The target is arylformamidase from Betaproteobacteria.

Target sequence: MARLDPDWLGRQYDNRARIPEHPEIFDRWAQASALSRESLSRRLDVAYGNGPSETLDVFPAPHADAPVLVYIHGGWWRSFDKRDHSFIAPSFVHAGAMVVVPNYALCPAVHIEDIAMQMTRALAWTWRHAALYGGDPSRIVVAGHSAGGHLAAMLLCCDWRRVAPDLPPDLLRHALSISGVFELEPLRRTPFLQADLRLTAESARALSPALFPPPASRTLYATVGAEESEEFLRQNSLIQKRWGKRVVPVCEALPGLHHLNVLHDLVDSQARLHGLARELLGLPAARR

Starting minibinder: IIKDSYSPEQKKHAREALELLEIMEHSNDFEAYIDIRFDLIKDLSDEDQIEIKTAFFKILFGI

A model of the two together, with the target as the first chain:
């Protein structure tokens, strides 16, 4: 009964309450992101769709035929902006990747379904335009944090044949989830989230990749900070349990990390998490 | 899905969305047929908006 208790769920999913230093962390992300945009070749606010939030930032690869990292930010589908996440880009650009950071519309102005569909347009844009920025459109990887980890898993299940006749059915084969959620019914029962998300029982099921058939010929690496709540640890284990080890060969709790500082390991070329992202991108391991 | 309490304009928008769903079930070109922003149905109830969006979503994600 604890797993259904709204107060307990609130304590499990309210990462800002669990991490009192989050305002300082967010300020550091914003400052590092401003520096990243100054230090890298970039194309900012490129439209991938018709809505005002349907823009992305591109950080070109240093050489042609590079792998492409699409990084999807978190914030419970209701907060944050791509501009506060440019700090993800430098370590991967320096490793030889093209980096794309999409924005998306936020709840409660839209529903999560809108956001998932916007991410399909962002991925289609990326596939069509990667070569202009040094990227190889056959080497796209999505990484996502928190709500973005959910979106990364959803995108692995996308039927690209339905999207447009020019898109390959295997447009996205590899994804990395960082502190993701894959079953949304607990979120529907979490009052501070549901006020903005407005999930129904049906929409919660339709947005739960843990309930989908495992996507054939796809790879998801699922990671979570070991110091995160019981629910985030459970969510991460759940996707491997449901999709199996062939689709989810990596499912790890990262020692000493919580919901927010996991991203500091993503950008640290010596950290396990950065190395996992490089594996999916087909980049050589960083020199120790 | 089309409520008696809807205005004529709301009924028109609901009908157009349902017609697009029918087209989408038989199409492999989602981009040719709809604007995924769903601005057309913004005047419908939140419940109907979610139901319609969930139906489009299931087609696109094959579920």
């Amino acid at each position: 009964m604890a797993r259904l208790d709204p107060d307990w769920l609130g304590r499990q999913y309210d990462n800002r309450a669990r991490i009192p230093e989050h305002p300082e962390i967010f300020d550091r992300w914003a400052q590092a992101s401003a520096l990243s945009r100054e230090s890298l070749s970039r194309r900012l606010d490129v439209a991938y769709g018709n809505g005002p939030s349907e823009t992305l930032d591109v950080f070109p690869a240093p050489h042609a035929d590079a792998p492409v990292l699409v990084y999807i930010h978190g914030g419970w589908w209701r907060s944050f902006d791509k501009r506060d996440h440019s700090f993800i880009a430098p370590s991967f650009v320096h490793a030889g990747a093209m980096v794309v950071v999409p924005n998306y519309a936020l709840c409660p102005a839209v529903h999560i379904e809108d956001i998932a569909m916007q991410m399909t347009r962002a991925l289609a844009w990326t596939w069509r335009h990667a070569a202009l920025y040094g990227g190889d459109p056959s080497r796209i990887v999505v990484a996502g944090h928190s709500a973005g980890g959910h979106l990364a898993a959803m995108l692995l299940c996308c039927d690209w044949r339905r999207v447009a006749p020019d898109l390959p059915p295997d447009l996205l084969r590899h994804a990395l989830s960082i502190s993701g959620v894959f079953e949304l019914e607990p979120l529907r029962r979490t009052p501070f989230l549901q006020a903005d998300l407005r999930l129904t029982a049906e929409s919660a099921r339709a947005l739960s990749p843990a309930l989908f058939p495992p996507p054939a010929s796809r790879t998801l690496y699922a990671t979570v900070g070991a110091e995160e709540s019981e629910e985030f640890l459970r969510q991460n284990s759940l996707i491997q349990k449901r999709w199996g080890k062939r689709v989810v060969p990596v499912c790890e709790a990262l020692p000493g990390l919580h919901h927010l500082n996991v991203l500091h390991d993503l950008v640290d070329s010596q950290a396990r998490l950065h190395g996992l992202a490089r594996e999916l991108l087909g980049l050589p391991a960083a020199r120790r | 899905i089309i409520k008696d309490s809807y205005s004529p304009e709301q009924k028109k928008h609901a009908r157009e969305a349902l017609e697009l769903l029918e087209i989408m079930e038989h199409s492999n070109d989602f981009e040719a047929y709809i604007d995924i922003r769903f601005d057309l149905i913004k005047d419908l109830s939140d419940e109907d908006q979610i139901e319609i969006k969930t139906a489009f979503f299931k087609i696109l994600f094959g579920i």

All structures and binding outcomes here are predictions from modelled interfaces, not measurements.

The first variant changes binder phenylalanine 38 to leucine and is predicted to bind about as well as the starting design, which remains the template (the best design so far). In helix 2, the ring rests against target Asp114 and Met117, whereas leucine only grazes Asp114. Binder Ile34 picks up Met117, which may compensate.

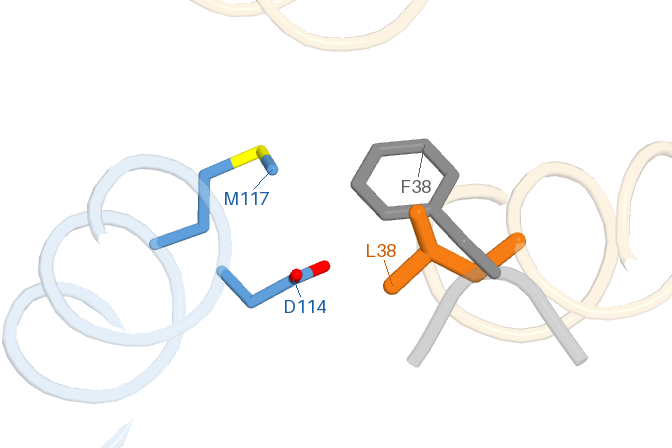
Phenylalanine 38 to leucine, with the old side chain gray, the new one orange, and target Asp114 and Met117 blue. The close-ups each come from a single predicted structure, whose polar contacts are dashed; the text follows the consensus of the predictions, so the two can differ.

For arginine 37 to lysine, the predicted outcome against the template is a wash. This helix 2 arginine only brushes target Asn50, and lysine keeps the charge without finding a lasting partner, so there is probably little to lose. Arginine stays.

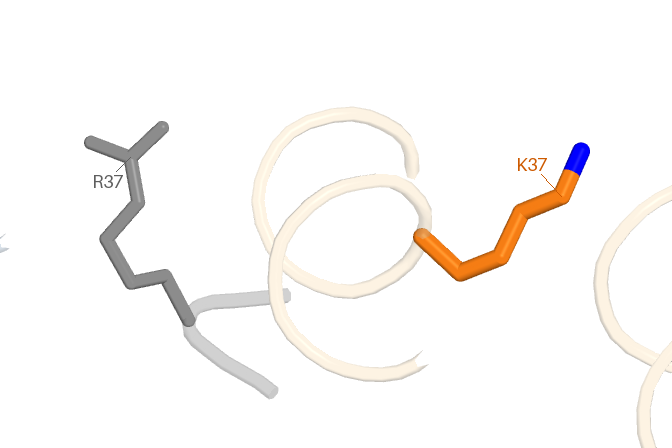
Arginine 37 to lysine, with the old binder overlaid on the new pose and no target residue close enough to show.

With phenylalanine 57 to isoleucine, predicted affinity increases over the template. From helix 3, isoleucine keeps the ring's contacts with target Glu113, Met117, Ala206 and Leu207 but gives up Ala116 and Met154. Binder Phe30 also stops packing against target Val163. Lost contacts don't explain a gain, though a compact branched side chain may fit this largely nonpolar patch more easily. This variant becomes the template.

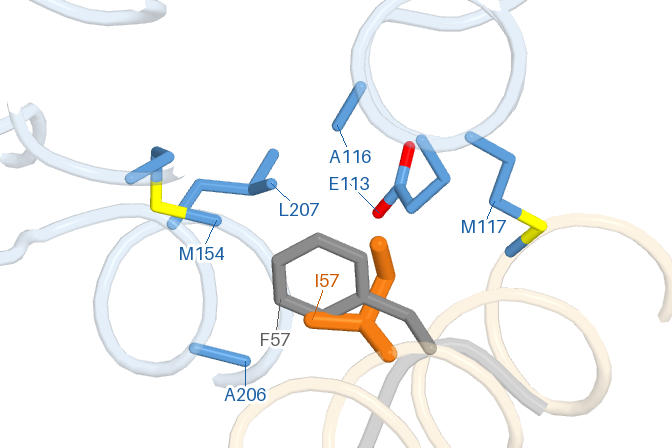
Phenylalanine 57 to isoleucine among target Glu113, Ala116, Met117, Met154, Ala206 and Leu207.

Next to that template, the isoleucine 50 to glutamine variant is expected to bind equally well. The helix 3 isoleucine lies against target His111, Arg198 and Thr200. Glutamine keeps His111 and hydrogen bonds to target Ser203 and the Arg198 backbone. Those bonds may only repay the cost of taking an amide out of water, and the substitution is not kept.

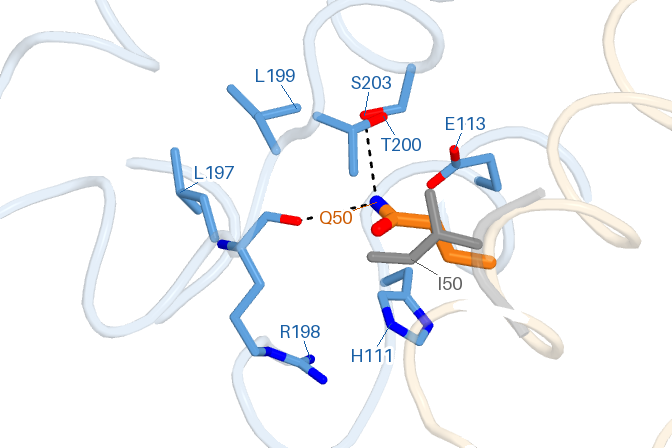
Isoleucine 50 to glutamine, with target residues including His111, Arg198, Thr200 and Ser203.

Pairing glutamate 25 to lysine with alanine 55 to serine gives no clear change in computed binding, so the template stands. Position 25 in helix 1 bonds to target Arg162 through its backbone, which likely explains why reversing the charge is tolerated. Neither residue at position 55 in helix 3 holds a target contact.

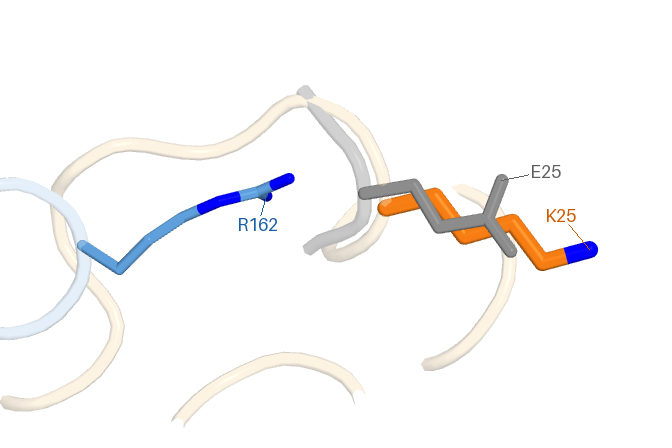
Glutamate 25 to lysine beside target Arg162.

After serine 7 to threonine plus phenylalanine 38 to leucine, predicted affinity stays at the template's level. Loop position 7 makes no stable contact either way, and leucine again loosens the packing, just skimming target Asp114 and Met117. The ring looks dispensable, but neither substitution is carried forward.

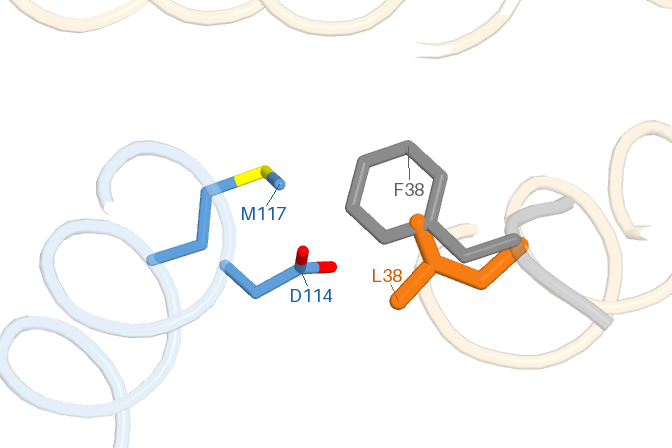
Phenylalanine 38 to leucine near target Asp114 and Met117.

The aspartate 29 to asparagine variant is modelled to bind as well as the template, which is retained. Both loop residues touch target Pro165 and share a main-chain hydrogen bond with target Arg162. Neither interaction requires a negative charge.

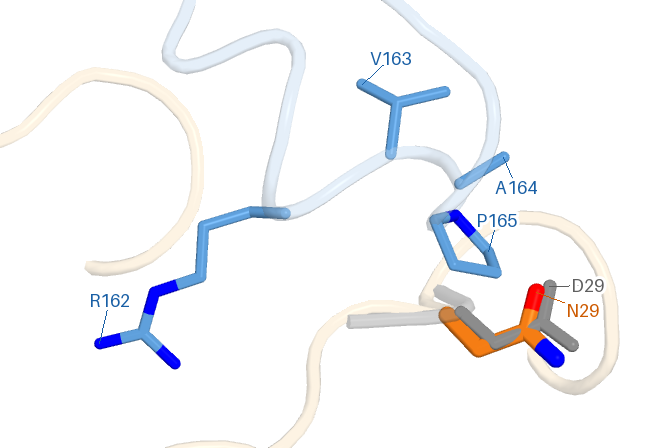
Aspartate 29 to asparagine alongside target Arg162, Val163, Ala164 and Pro165.

For threonine 54 to valine, the binding prediction is a tie with the template. Swapping a hydroxyl for a methyl in helix 3 removes a hydrogen bond to target Glu113 and adds packing against target Ser203. Elsewhere, binder Phe61 gains target Thr120 while binder Ile50 loses target Arg198. The trades appear to cancel, and threonine stays.

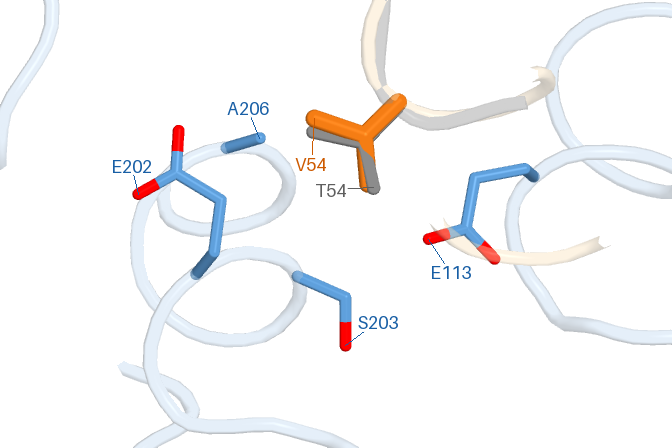
Threonine 54 to valine with target Glu113, Glu202, Ser203 and Ala206.

Following phenylalanine 30 to valine together with phenylalanine 56 to isoleucine, computed affinity rises above the template's. At the start of helix 2, valine preserves the backbone bonds to target Arg162 and Val163, and leans on Arg162 where the ring leaned on target Met117. In helix 3, Ile56 settles against Met117, which Phe56 hardly reached. Binder Lys53 also gains that methionine, although binder Ile50 and Leu60 lose packing with target Arg198 and Arg162, respectively.

Removing both rings may let the helices fit better around Met117, but neither substitution can be credited alone. Both go into the new template.

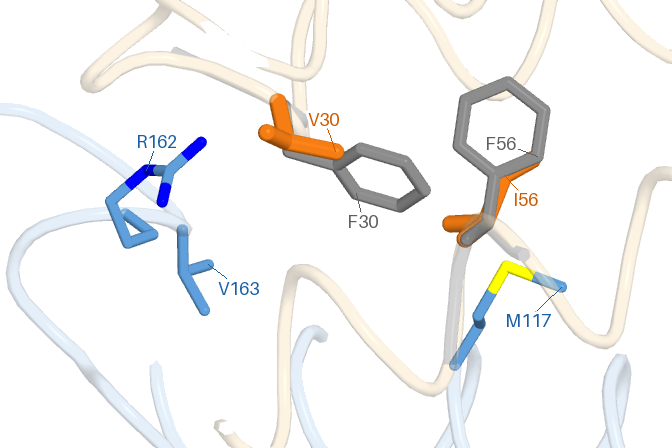
Phenylalanine 30 to valine and phenylalanine 56 to isoleucine around target Met117, Arg162 and Val163.

Compared with this template, the variant carrying glutamate 25 to serine and valine 30 to glutamine is predicted to bind worse and is dropped. Both positions keep their contacts with target Arg162, and position 30 still bonds to target Val163. In the intervening binder loop, Asp29 loses its backbone bond to Arg162 while Asn28 gains a hydrogen bond to it. That rearrangement could be the cost, and either substitution could be responsible.

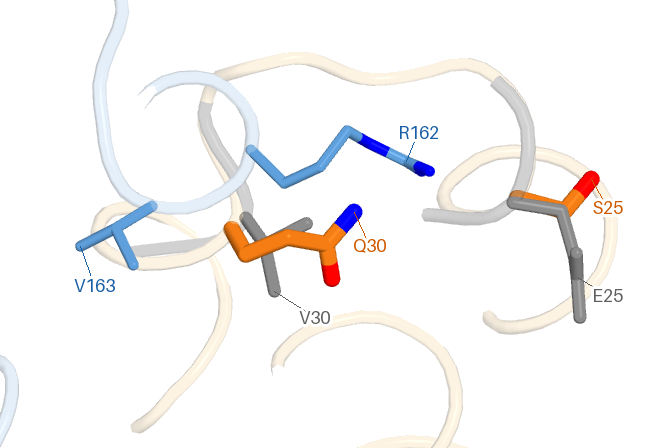
Valine 30 to glutamine and glutamate 25 to serine near target Arg162 and Val163.

Valine 30 to tryptophan comes out as a loss in predicted binding against the template. The backbone bonds survive, but position 30 no longer nestles against target Arg162, and binder Leu60 loses target Val163. The indole is plausibly too bulky here, consistent with the earlier gain when phenylalanine was replaced. Valine stays.

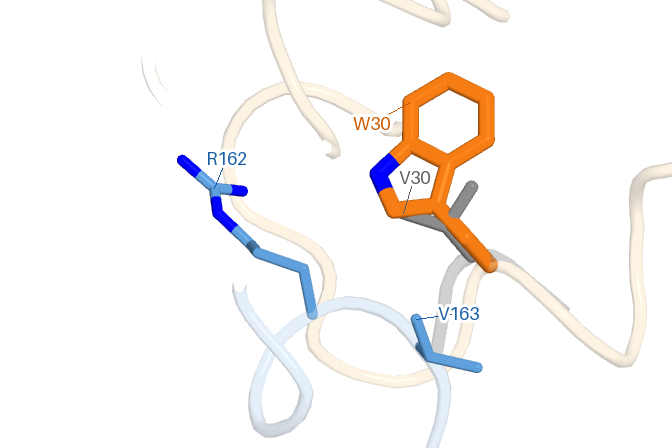
Valine 30 to tryptophan beside target Arg162 and Val163.

With isoleucine 50 to leucine, expected affinity is maintained, and the template is unchanged. Leucine keeps target His111 and exchanges Thr200 for Ser203, while binder Arg37 gains contact with target Met117. Together with the glutamine result, this suggests that position 50 accepts various medium-sized side chains.

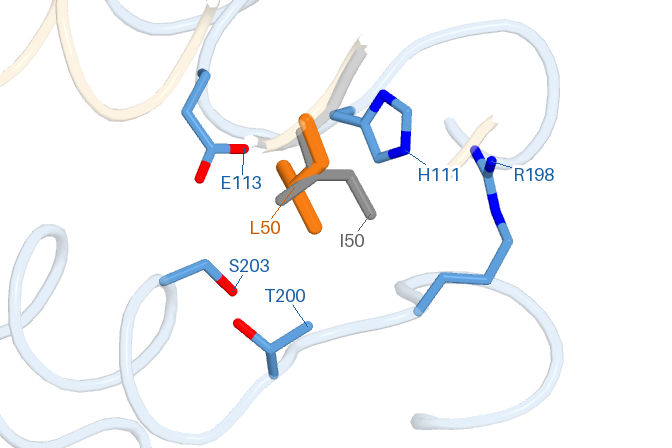
Isoleucine 50 to leucine among target His111, Glu113, Arg198, Thr200 and Ser203.

The variant combining isoleucine 56 to valine and leucine 60 to tyrosine is modelled to bind less well than the template and is set aside. Val56 still touches target Met117. Tyr60, late in helix 3, keeps the backbone bond to target Asp159 and the contact with Val163, and adds Met117 and Thr120. However, binder Lys53 loses Met117, and binder Asp35 stops packing against target Asn50. Tyrosine may crowd the site, or valine may fill it less well; the pair can't distinguish these.

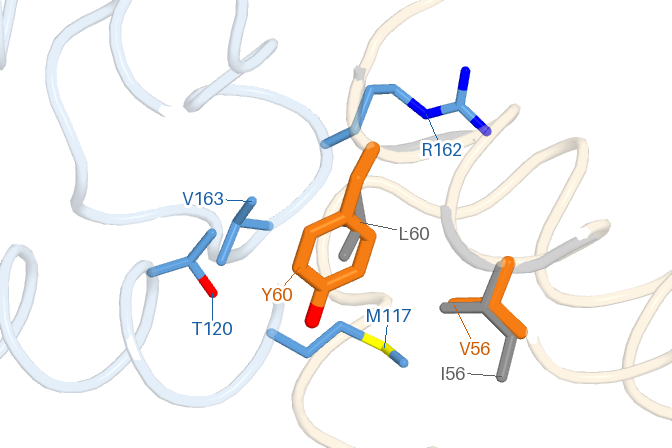
Leucine 60 to tyrosine and isoleucine 56 to valine with target Met117, Thr120, Arg162 and Val163.

For glutamate 25 to proline plus phenylalanine 38 to tryptophan, the computed binding outcome is a loss relative to the template, so neither is kept. Tryptophan lies against target Asp114 and Met117, where the template's phenylalanine now only grazes Asp114, and binder Glu31 gains a salt bridge to target Arg121. Pro25 keeps its backbone bond to target Arg162, but binder Ser27 loses its own, and binder Asp35 loses packing with target Asn50. Proline may distort the end of helix 1, or the larger ring may shift helix 2.

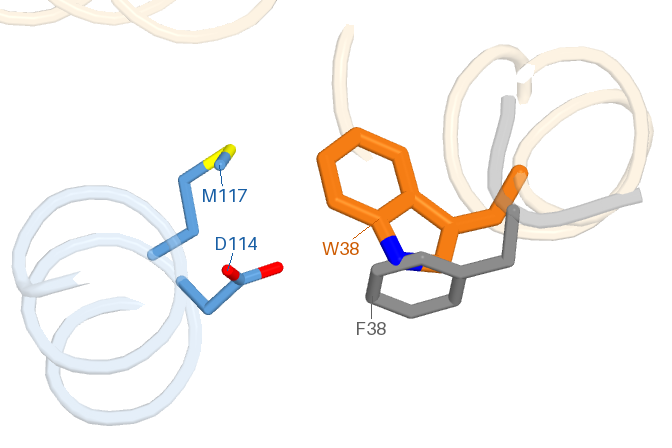
Phenylalanine 38 to tryptophan beside target Asp114 and Met117.

The best design overall carries phenylalanine 30 to valine, phenylalanine 56 to isoleucine and phenylalanine 57 to isoleucine. It is predicted to bind far better than the start, with a confidently modelled interface.

Final sequence: IIKDSYSPEQKKHAREALELLEIMEHSNDVEAYIDIRFDLIKDLSDEDQIEIKTAIIKILFGI

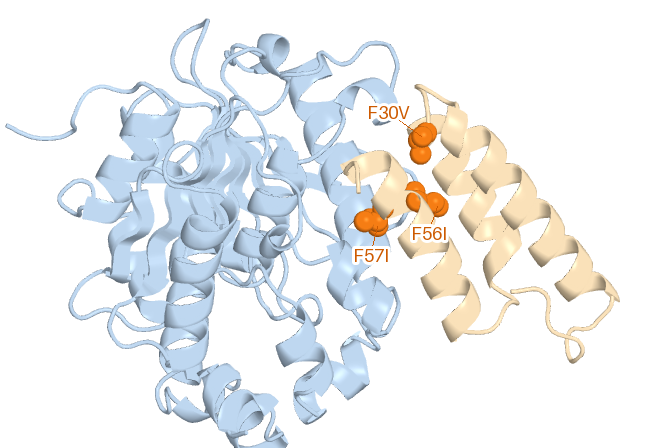
The final complex, with the target pale blue, the binder pale orange, and side chains that differ from the start as orange spheres.

For this target, the predictions favor compact, branched hydrophobic side chains: binder Ile57 against target Glu113 and Leu207, and, tested as a pair, Val30 against target Arg162 with Ile56 against target Met117. Binder Leu60, Phe61 and Ile63 extend the nonpolar contact to target Val163, Met154 and Phe212, respectively. Backbone groups between binder Met24 and Glu31 hold target Arg162 and Val163, so shape probably matters more than charge at positions 25 and 29.

The favored design also matches charges, pairing binder Glu31, Asp35 and Asp46 with target Arg128, Arg121 and Arg198, binder Arg37 and Lys53 with target Asp114, and binder Lys58 with target Glu202, though no variant isolates these bridges. Positions 38, 50 and 54 tolerate the modest substitutions tried. The predictions argue against tryptophan at 30 and, less certainly because they come in pairs, against Ser25 with Gln30, Val56 with Tyr60, and Pro25 with Trp38. A larger side chain that touches more of this target does not necessarily improve predicted binding.